Researcher: This site on a bacterial peptide deformylase mixes charged side chains, exposed backbone and nonpolar patches. How can a minibinder cover the greasy parts without stranding the polar groups?

The target: MIYLHMTKGMKILTIEDPKEEKILREKSTSVQEKELKNKEFQQFLDDLLQTAIESEEPAGGLASPQVGILKRVFYILNYDTDKWELFINPIVEPVGFKKKAIAEACLSIPNREGKVERNYRVKVKYIDRYGNRKTKKYEDLNAISIQHENDHLEGILFTDKILEE

The starting binder: QNLVDYSIMNKEELKAAIAKAKAKIAKLKKRAKEVAKNETDPDTKRMKLKKAKAHLDIKKERLKLAIEEYNK

In silico complex, binder last:
């Protein structure tokens, strides 16, 4: 059997449905250390990545609440390495005072773009899927992506932060 | 990255999966060309093209695997 392990795409929730918007506005809960040993949770991590990769619009990240699972988990595409990175229970802290604004979009808010100002650098403390503690600094587009996805864990959407022009 | 199990598909299912994968690749290539031509902000262009490249690479690998299974 060449393909012993399958993943499936999950529905991405959107603000177009008020019930789904209510879920997107909820705060997510921490992943417990024992959940990392659970096969269904590990399968969920693969399914979440699959959902991001298979999206109709090419995604650069996806947070667990966007598929209706209110856990503190997200992926980003690292624009320097071209690899997907997983963040579990992330703590995102600004580094320095430099800001950068770019047009952002979100799979959960179809047909909308808007310019949002973010911290240019962040430090992220998180765990990987095996429970190893990590601390890394990110800058530029990767830092912007991390802050965007981390906001989902707080029920915050980029449209809350669009610059008025 | 085994996102779909092609080994459980019959020939008709594999043929449909191959055609679908080819169509998705063509659509994404067209969208990437449009971004390269029309996007004026360098950071937004880089971001969108990187997203497209990442998605294309995975879809091309899936297409390869589906074709290999079909030819068994």
């Amino acid at each position: 059997m060449i393909y012993l392990h399958m993943t499936k795409g999950m529905k991405i929730l959107t603000i177009e449905d008020p019930k789904e918007e209510k879920i997107l506005r909820e705060k997510s809960t921490s992943v417990q250390e024992k959940e990392l040993k659970n096969k269904e949770f590990q399968q969920f991590l693969d399914d979440l990545l699959q959902t991001a990769i298979e999206s109709e619009e090419p995604a650069g990240g996806l947070a667990s609440p966007q598929v209706g699972i209110l856990k503190r988990v997200f992926y980003i595409l690292n624009y320097d390495t071209d690899k997907w990175e997983l963040f579990i229970n992330p703590i995102v802290e600004p580094v320095g005072f430099k800001k950068k604004a770019i047009a952002e979009a979100c799979l959960s808010i179809p047909n909308r773009e808007g310019k949002v100002e973010r911290n240019y650098r962040v430090k992220v403390k998180y765990i990987d899927r095996y429970g190893n503690r990590k601390t890394k600094k990110y800058e530029d587009l990767n830092a912007i992506s991390i802050q965007h996805e981390n906001d989902h864990l707080e029920g915050i959407l980029f449209t809350d932060k669009i610059l008025e022009e | 990255q085994n996102l779909v199990d092609y080994s459980i598909m019959n020939k008709e299912e594999l043929k449909a999966a191959i055609a679908k994968a080819k169509a998705k690749i063509a659509k994404l290539k067209k969208r990437a060309k449009e971004v390269a031509k029309n996007e004026t902000d360098p950071d937004t262009k880089r971001m969108k093209l990187k997203k497209a490249k990442a998605h294309l690479d995975i879809k091309k690998e899936r297409l390869k695997l589906a074709i290999e299974e079909y030819n068994k």

Modeller: All structures and binding effects here are computed, not measured, and may be mistaken. Each variant is built on the incumbent, the best design so far. Substitutions are in the binder, and the contact partners I name are the target's.

Researcher: Would the lysine 72 to leucine variant outcompete the starting design?

Modeller: Plausibly not; they are predicted to be evenly matched. Neither side chain at this terminal position holds a contact with the target, so lysine stays.

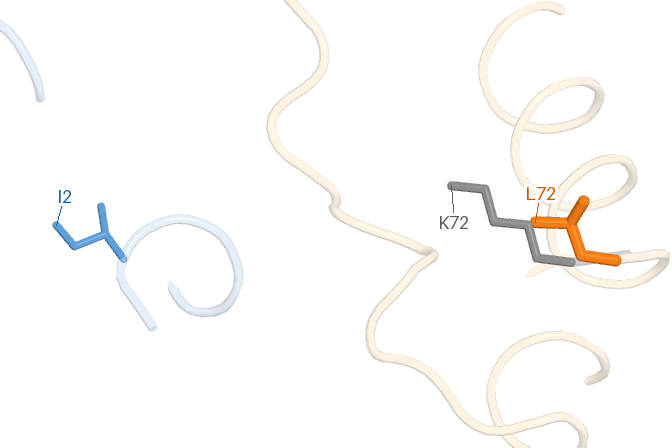
Lysine 72 to leucine, with the old side chain gray, the new one orange and target Ile2 blue. In every panel, a dashed line is a polar contact in that particular model; the text follows the consensus of the predictions, so the two can differ.

Researcher: Do arginine 31 to leucine, methionine 47 to arginine and lysine 51 to isoleucine improve binding?

Modeller: No, predicted binding is far worse. In the incumbent, position 31 in helix 1 pairs with Glu57, while in helix 2, 47 rests against Tyr79 and Ile102, and 51 against Pro58 through Gly60 and Tyr79. The variant cannot be placed reliably. Burying a charge at 47 might be costly, but no substitution is isolated.

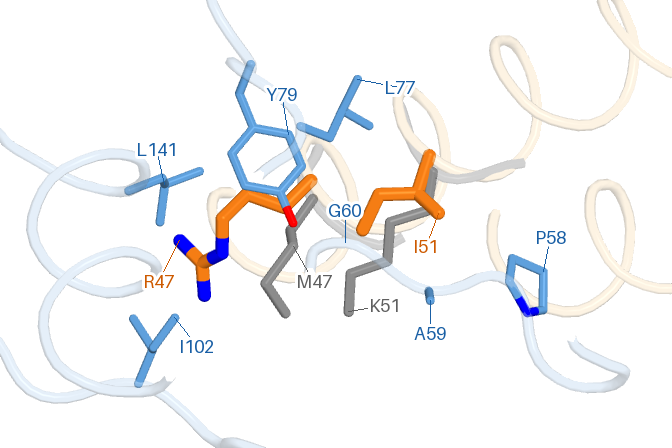
Lysine 51 to isoleucine and methionine 47 to arginine, overlaid on the earlier pose, with target Pro58, Tyr79 and Ile102.

Researcher: Would lysine 27 to leucine with aspartate 43 to proline disrupt binding?

Modeller: Yes, severely, in the prediction. The original residues form salt bridges, 27 to Glu56 and 43 to Lys100. Neither replacement can do that, which may contribute, though no dependable pose emerges.

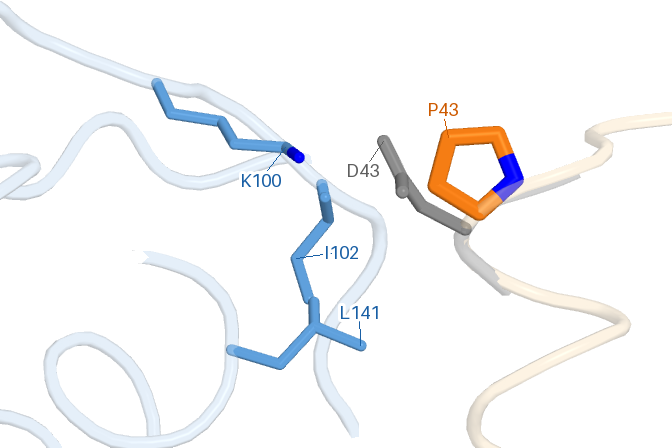
Aspartate 43 to proline, overlaid on the earlier pose, with target Lys100, Ile102 and Leu141.

Researcher: Would leucine 3 to isoleucine beat the incumbent?

Modeller: Plausibly not; the predictions are about level. Leucine in this loop lies against Gln50, whereas isoleucine only grazes it, apparently at little cost.

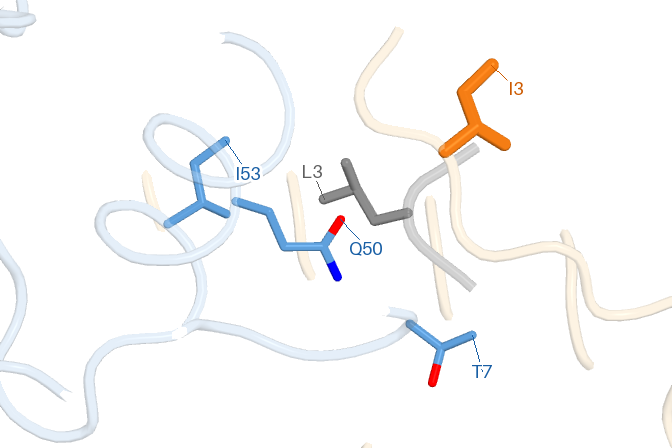
Leucine 3 to isoleucine, with target Thr7, Gln50 and Ile53.

Researcher: Do aspartate 5 to tyrosine and histidine 55 to leucine strengthen binding?

Modeller: No, predicted binding stays about the same. Tyrosine reaches Met6 from a previously idle position. Leucine keeps Pro58 but gives up histidine's packing and backbone hydrogen bonds with Ile53 and Ala59. Gain and loss may cancel.

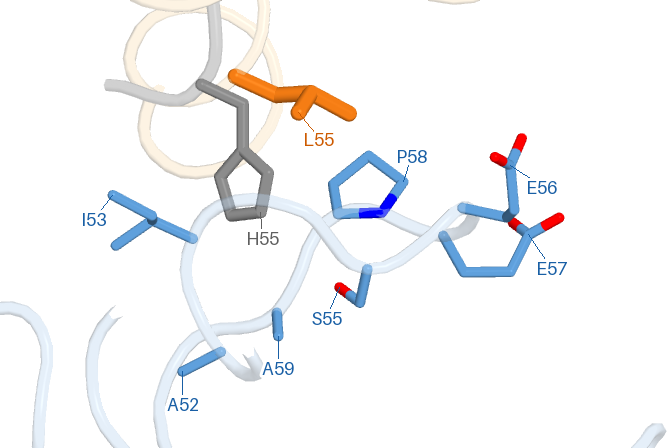
Histidine 55 to leucine, with target Ile53, Pro58 and Ala59.

Researcher: Would leucine 28 to lysine with aspartate 43 to histidine disrupt binding?

Modeller: Yes, a large loss is predicted. The pair replaces a nonpolar neighbour of Pro58 with a charged one and removes the acid facing Lys100. Either could matter; without a trustworthy pose, the new contacts are unknown.

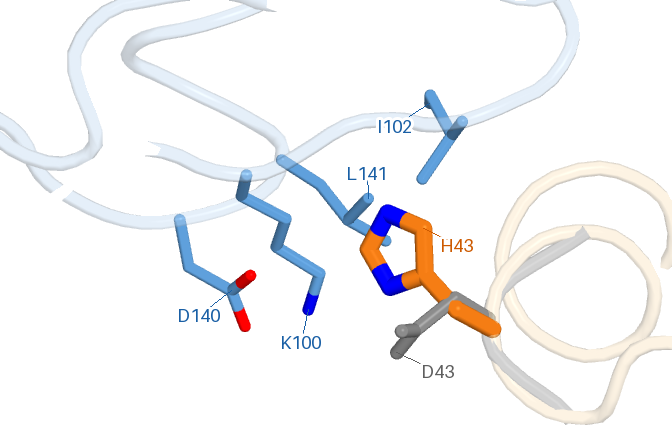
Aspartate 43 to histidine, overlaid on the earlier pose, with target Lys100 and Asp140.

Researcher: Would arginine 31 to histidine with aspartate 43 to glutamine outcompete the incumbent?

Modeller: No, it is expected to lose badly. Removing the charged partners of Glu57 and Lys100 without compensation is a possible cause, but the variant's placement is uncertain. The starting design remains the incumbent.

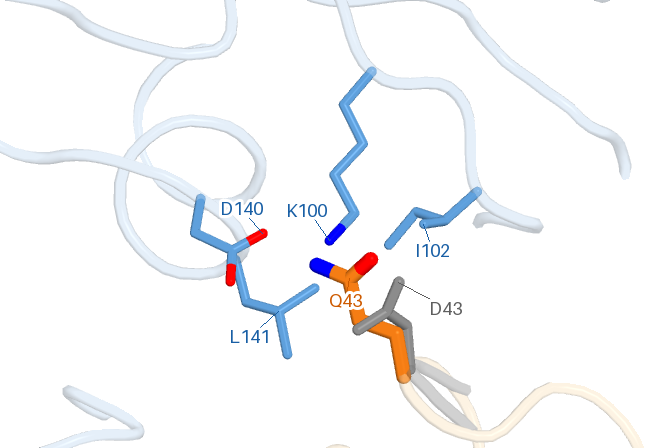
Aspartate 43 to glutamine, overlaid on the earlier pose, with target Lys100 and Asp140.

Researcher: Does serine 7 to lysine improve binding?

Modeller: Yes, predicted binding goes up, and this becomes the incumbent. Neither residue in this loop position steadily touches the target. Binder Asp43 gains packing against Ile102, but the contacts offer no direct explanation.

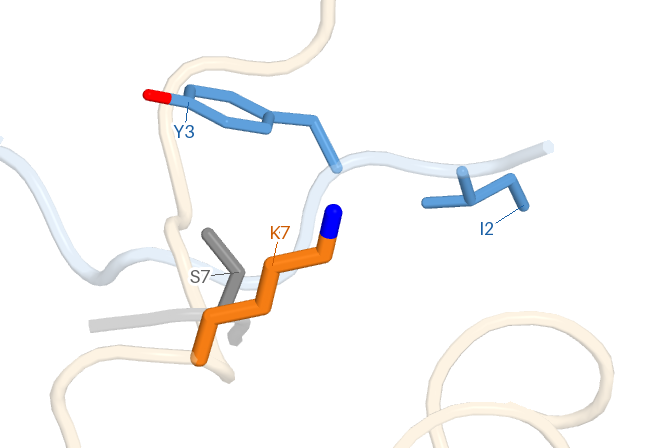
Serine 7 to lysine, with target Ile2 and Tyr3.

Researcher: Would leucine 3 to arginine with lysine 59 to tyrosine disrupt binding?

Modeller: No, they enhance modelled binding, and both carry forward. Arginine keeps Gln50 and trades Thr7 for a salt bridge to Asp46. Tyrosine, in helix 2, retains the hydrogen bond to Ile53's backbone and adds packing there. The pose shifts, bringing binder Gln1 onto Trp84 and parting binder Lys50 from Asp82, so credit is hard to assign.

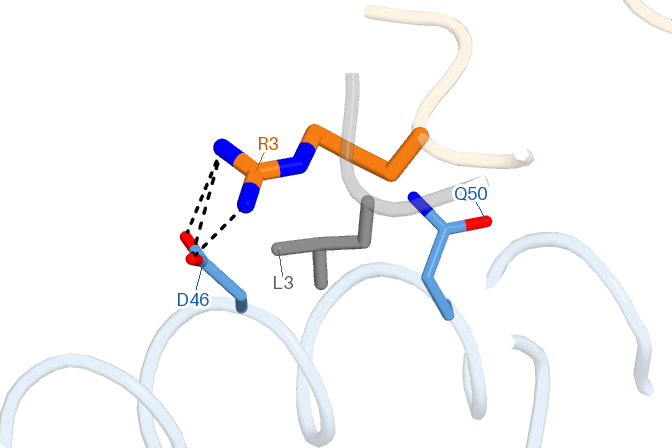
Leucine 3 to arginine, with the old binder overlaid on the new pose beside target Asp46 and Gln50.

Researcher: Would isoleucine 58 to leucine outcompete this incumbent?

Modeller: No, it is predicted to lose. Both isomers touch Ile53 from helix 2, but binder Gln1 loses Trp84. Different branching may alter how the binder sits, and salt bridges gained elsewhere apparently don't compensate.

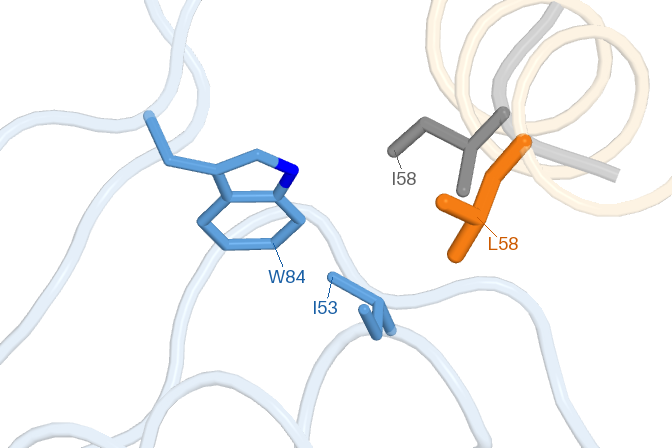
Isoleucine 58 to leucine, with target Ile53 and Trp84.

Researcher: Does aspartate 43 to tryptophan tighten binding?

Modeller: No, computed binding is about unchanged, so aspartate stays. Tryptophan still leans on Lys100 without the salt bridge, while binder Asp41 pairs with Lys115. The Lys100 bridge therefore seems replaceable.

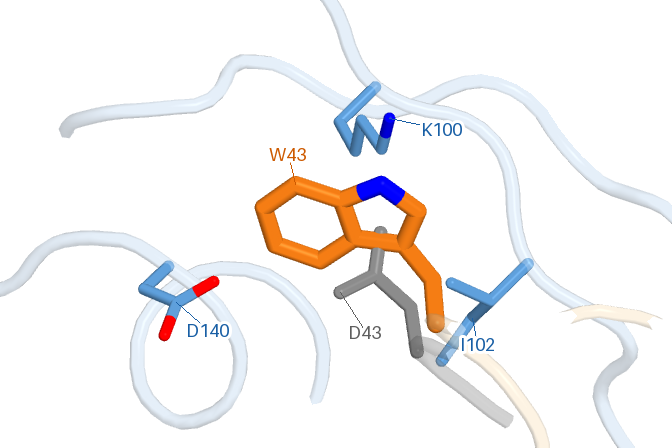
Aspartate 43 to tryptophan, with target Lys100, Ile102 and Asp140.

Researcher: Would leucine 28 to alanine disrupt binding?

Modeller: Yes, predicted binding weakens. Leucine covers Pro58 from helix 1, whereas alanine makes no lasting contact. A methyl group is probably too short to reach that nonpolar ring.

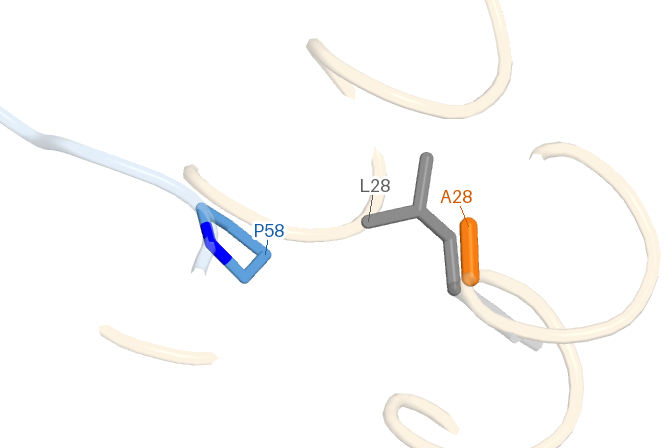
Leucine 28 to alanine, with target Pro58.

Researcher: Would methionine 9 to serine, lysine 48 to asparagine and lysine 50 to methionine together beat the incumbent?

Modeller: No, that variant is expected to lose. Position 9 has no stable contact either way. Asparagine drops the Glu113 salt bridge, and methionine stays against Tyr79 but loses the hydrogen bond to its backbone. Those polar losses may be responsible, though the pose also moves.

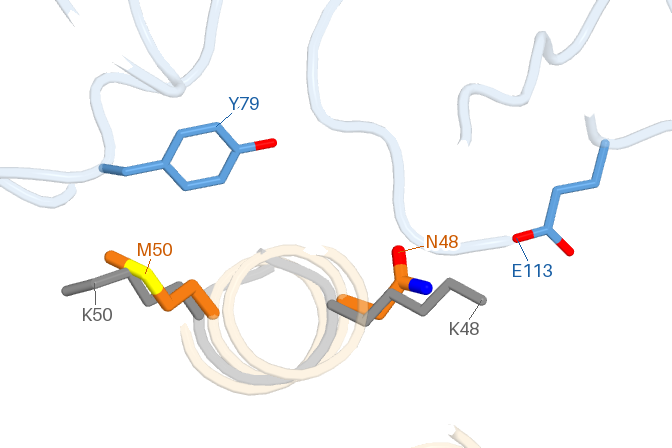
Lysine 50 to methionine and lysine 48 to asparagine, with target Tyr79 and Glu113.

Researcher: Does returning arginine 3 to leucine improve binding?

Modeller: No, predicted binding stays about level, so arginine remains. Leucine exchanges the salt bridge for packing across Asp46, Leu49 and Gln50. This suggests that binder Tyr59 supplied the gain when it arrived alongside arginine.

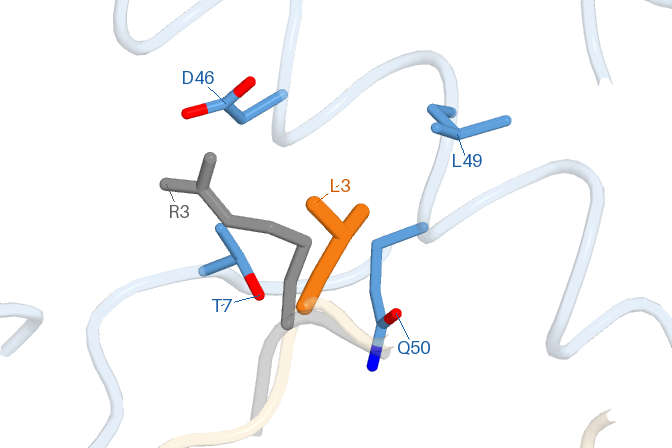
Arginine 3 to leucine, with target Asp46, Leu49 and Gln50.

Researcher: Would arginine 3 to leucine, arginine 31 to leucine and aspartate 43 to tyrosine disrupt binding?

Modeller: No, they enhance predicted binding and give a new incumbent. Position 3 again spreads over Asp46, Leu49 and Gln50, which was neutral alone. Position 31 swaps a glancing contact with Glu57 for packing on Pro58. Tyrosine forfeits the salt bridge but nestles among Lys100, Ile102, Asp140, Leu141 and Ile144, hydrogen bonding to Asp140. A ring with a hydroxyl seems suited to that mixed patch, though its share cannot be separated from that of position 31.

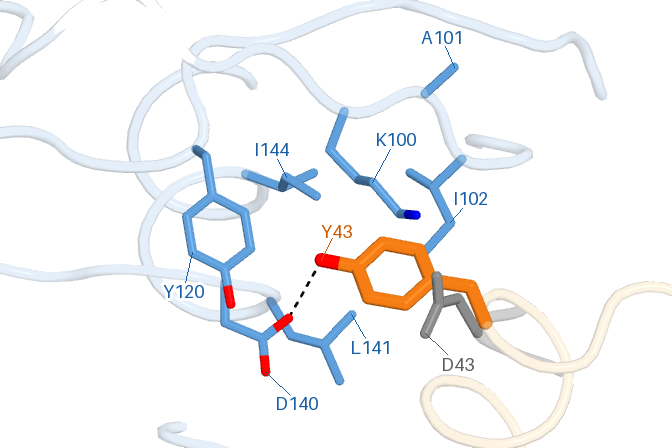
Aspartate 43 to tyrosine, with target Lys100, Ile102, Asp140, Leu141 and Ile144.

Researcher: Would tyrosine 43 to aspartate, threonine 44 to valine and lysine 51 to isoleucine outcompete that design?

Modeller: No, the variant is predicted to lose. Aspartate regains the Lys100 bridge but abandons the wider packing and puts negative charge near Asp140. Valine lacks the hydroxyl for threonine's hydrogen bond to Ala103's backbone. Isoleucine keeps lysine's partners and adds Gly60, so 43 and 44 are the likelier causes.

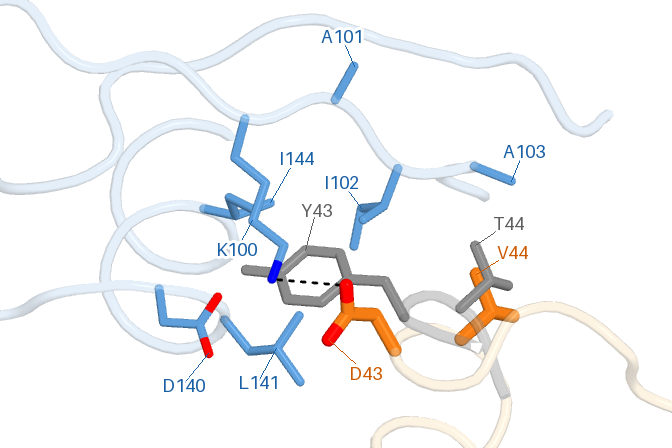
Tyrosine 43 to aspartate and threonine 44 to valine, with target Lys100, Ala103 and Asp140.

Researcher: Which design ranks highest overall?

Modeller: The binder carrying Lys7, Leu31, Tyr43 and Tyr59, with Leu3 restored. Its interface is confidently modelled, and it is predicted to bind far better than the start.

Its sequence: QNLVDYKIMNKEELKAAIAKAKAKIAKLKKLAKEVAKNETDPYTKRMKLKKAKAHLDIYKERLKLAIEEYNK

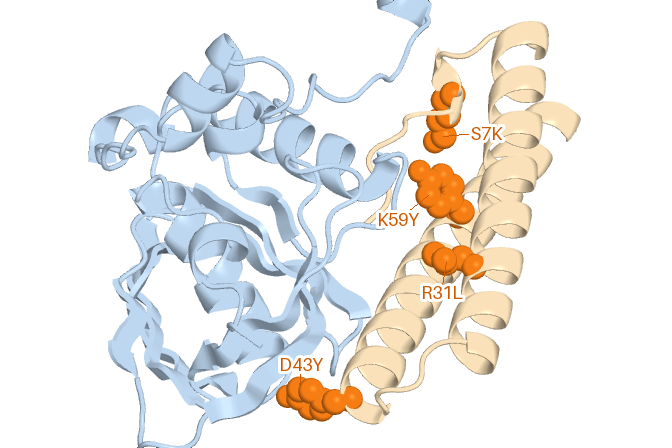
The final complex, with the target pale blue, the binder pale orange and side chains differing from the start as orange spheres.

Researcher: What does this target want from a binder?

Modeller: The predictions favor nonpolar packing combined with hydrogen bonds. On the binder, that means leucine at 28, and perhaps 31, over target Pro58; isoleucine at 58 and tyrosine at 59 against target Ile53; and probably tyrosine at 43 beside target Ile102 and Asp140. Lysine at 7 helps for unclear reasons, while positions 3 and 72 tolerate the alternatives tried.

They also favor keeping binder Thr44, Met47, Lys48 and Lys50, although that evidence comes from combined substitutions. They disfavor shortening 28 or changing the branching at 58 and, less certainly, placing charge at 28 or 47 or removing polar contacts without gaining packing in return.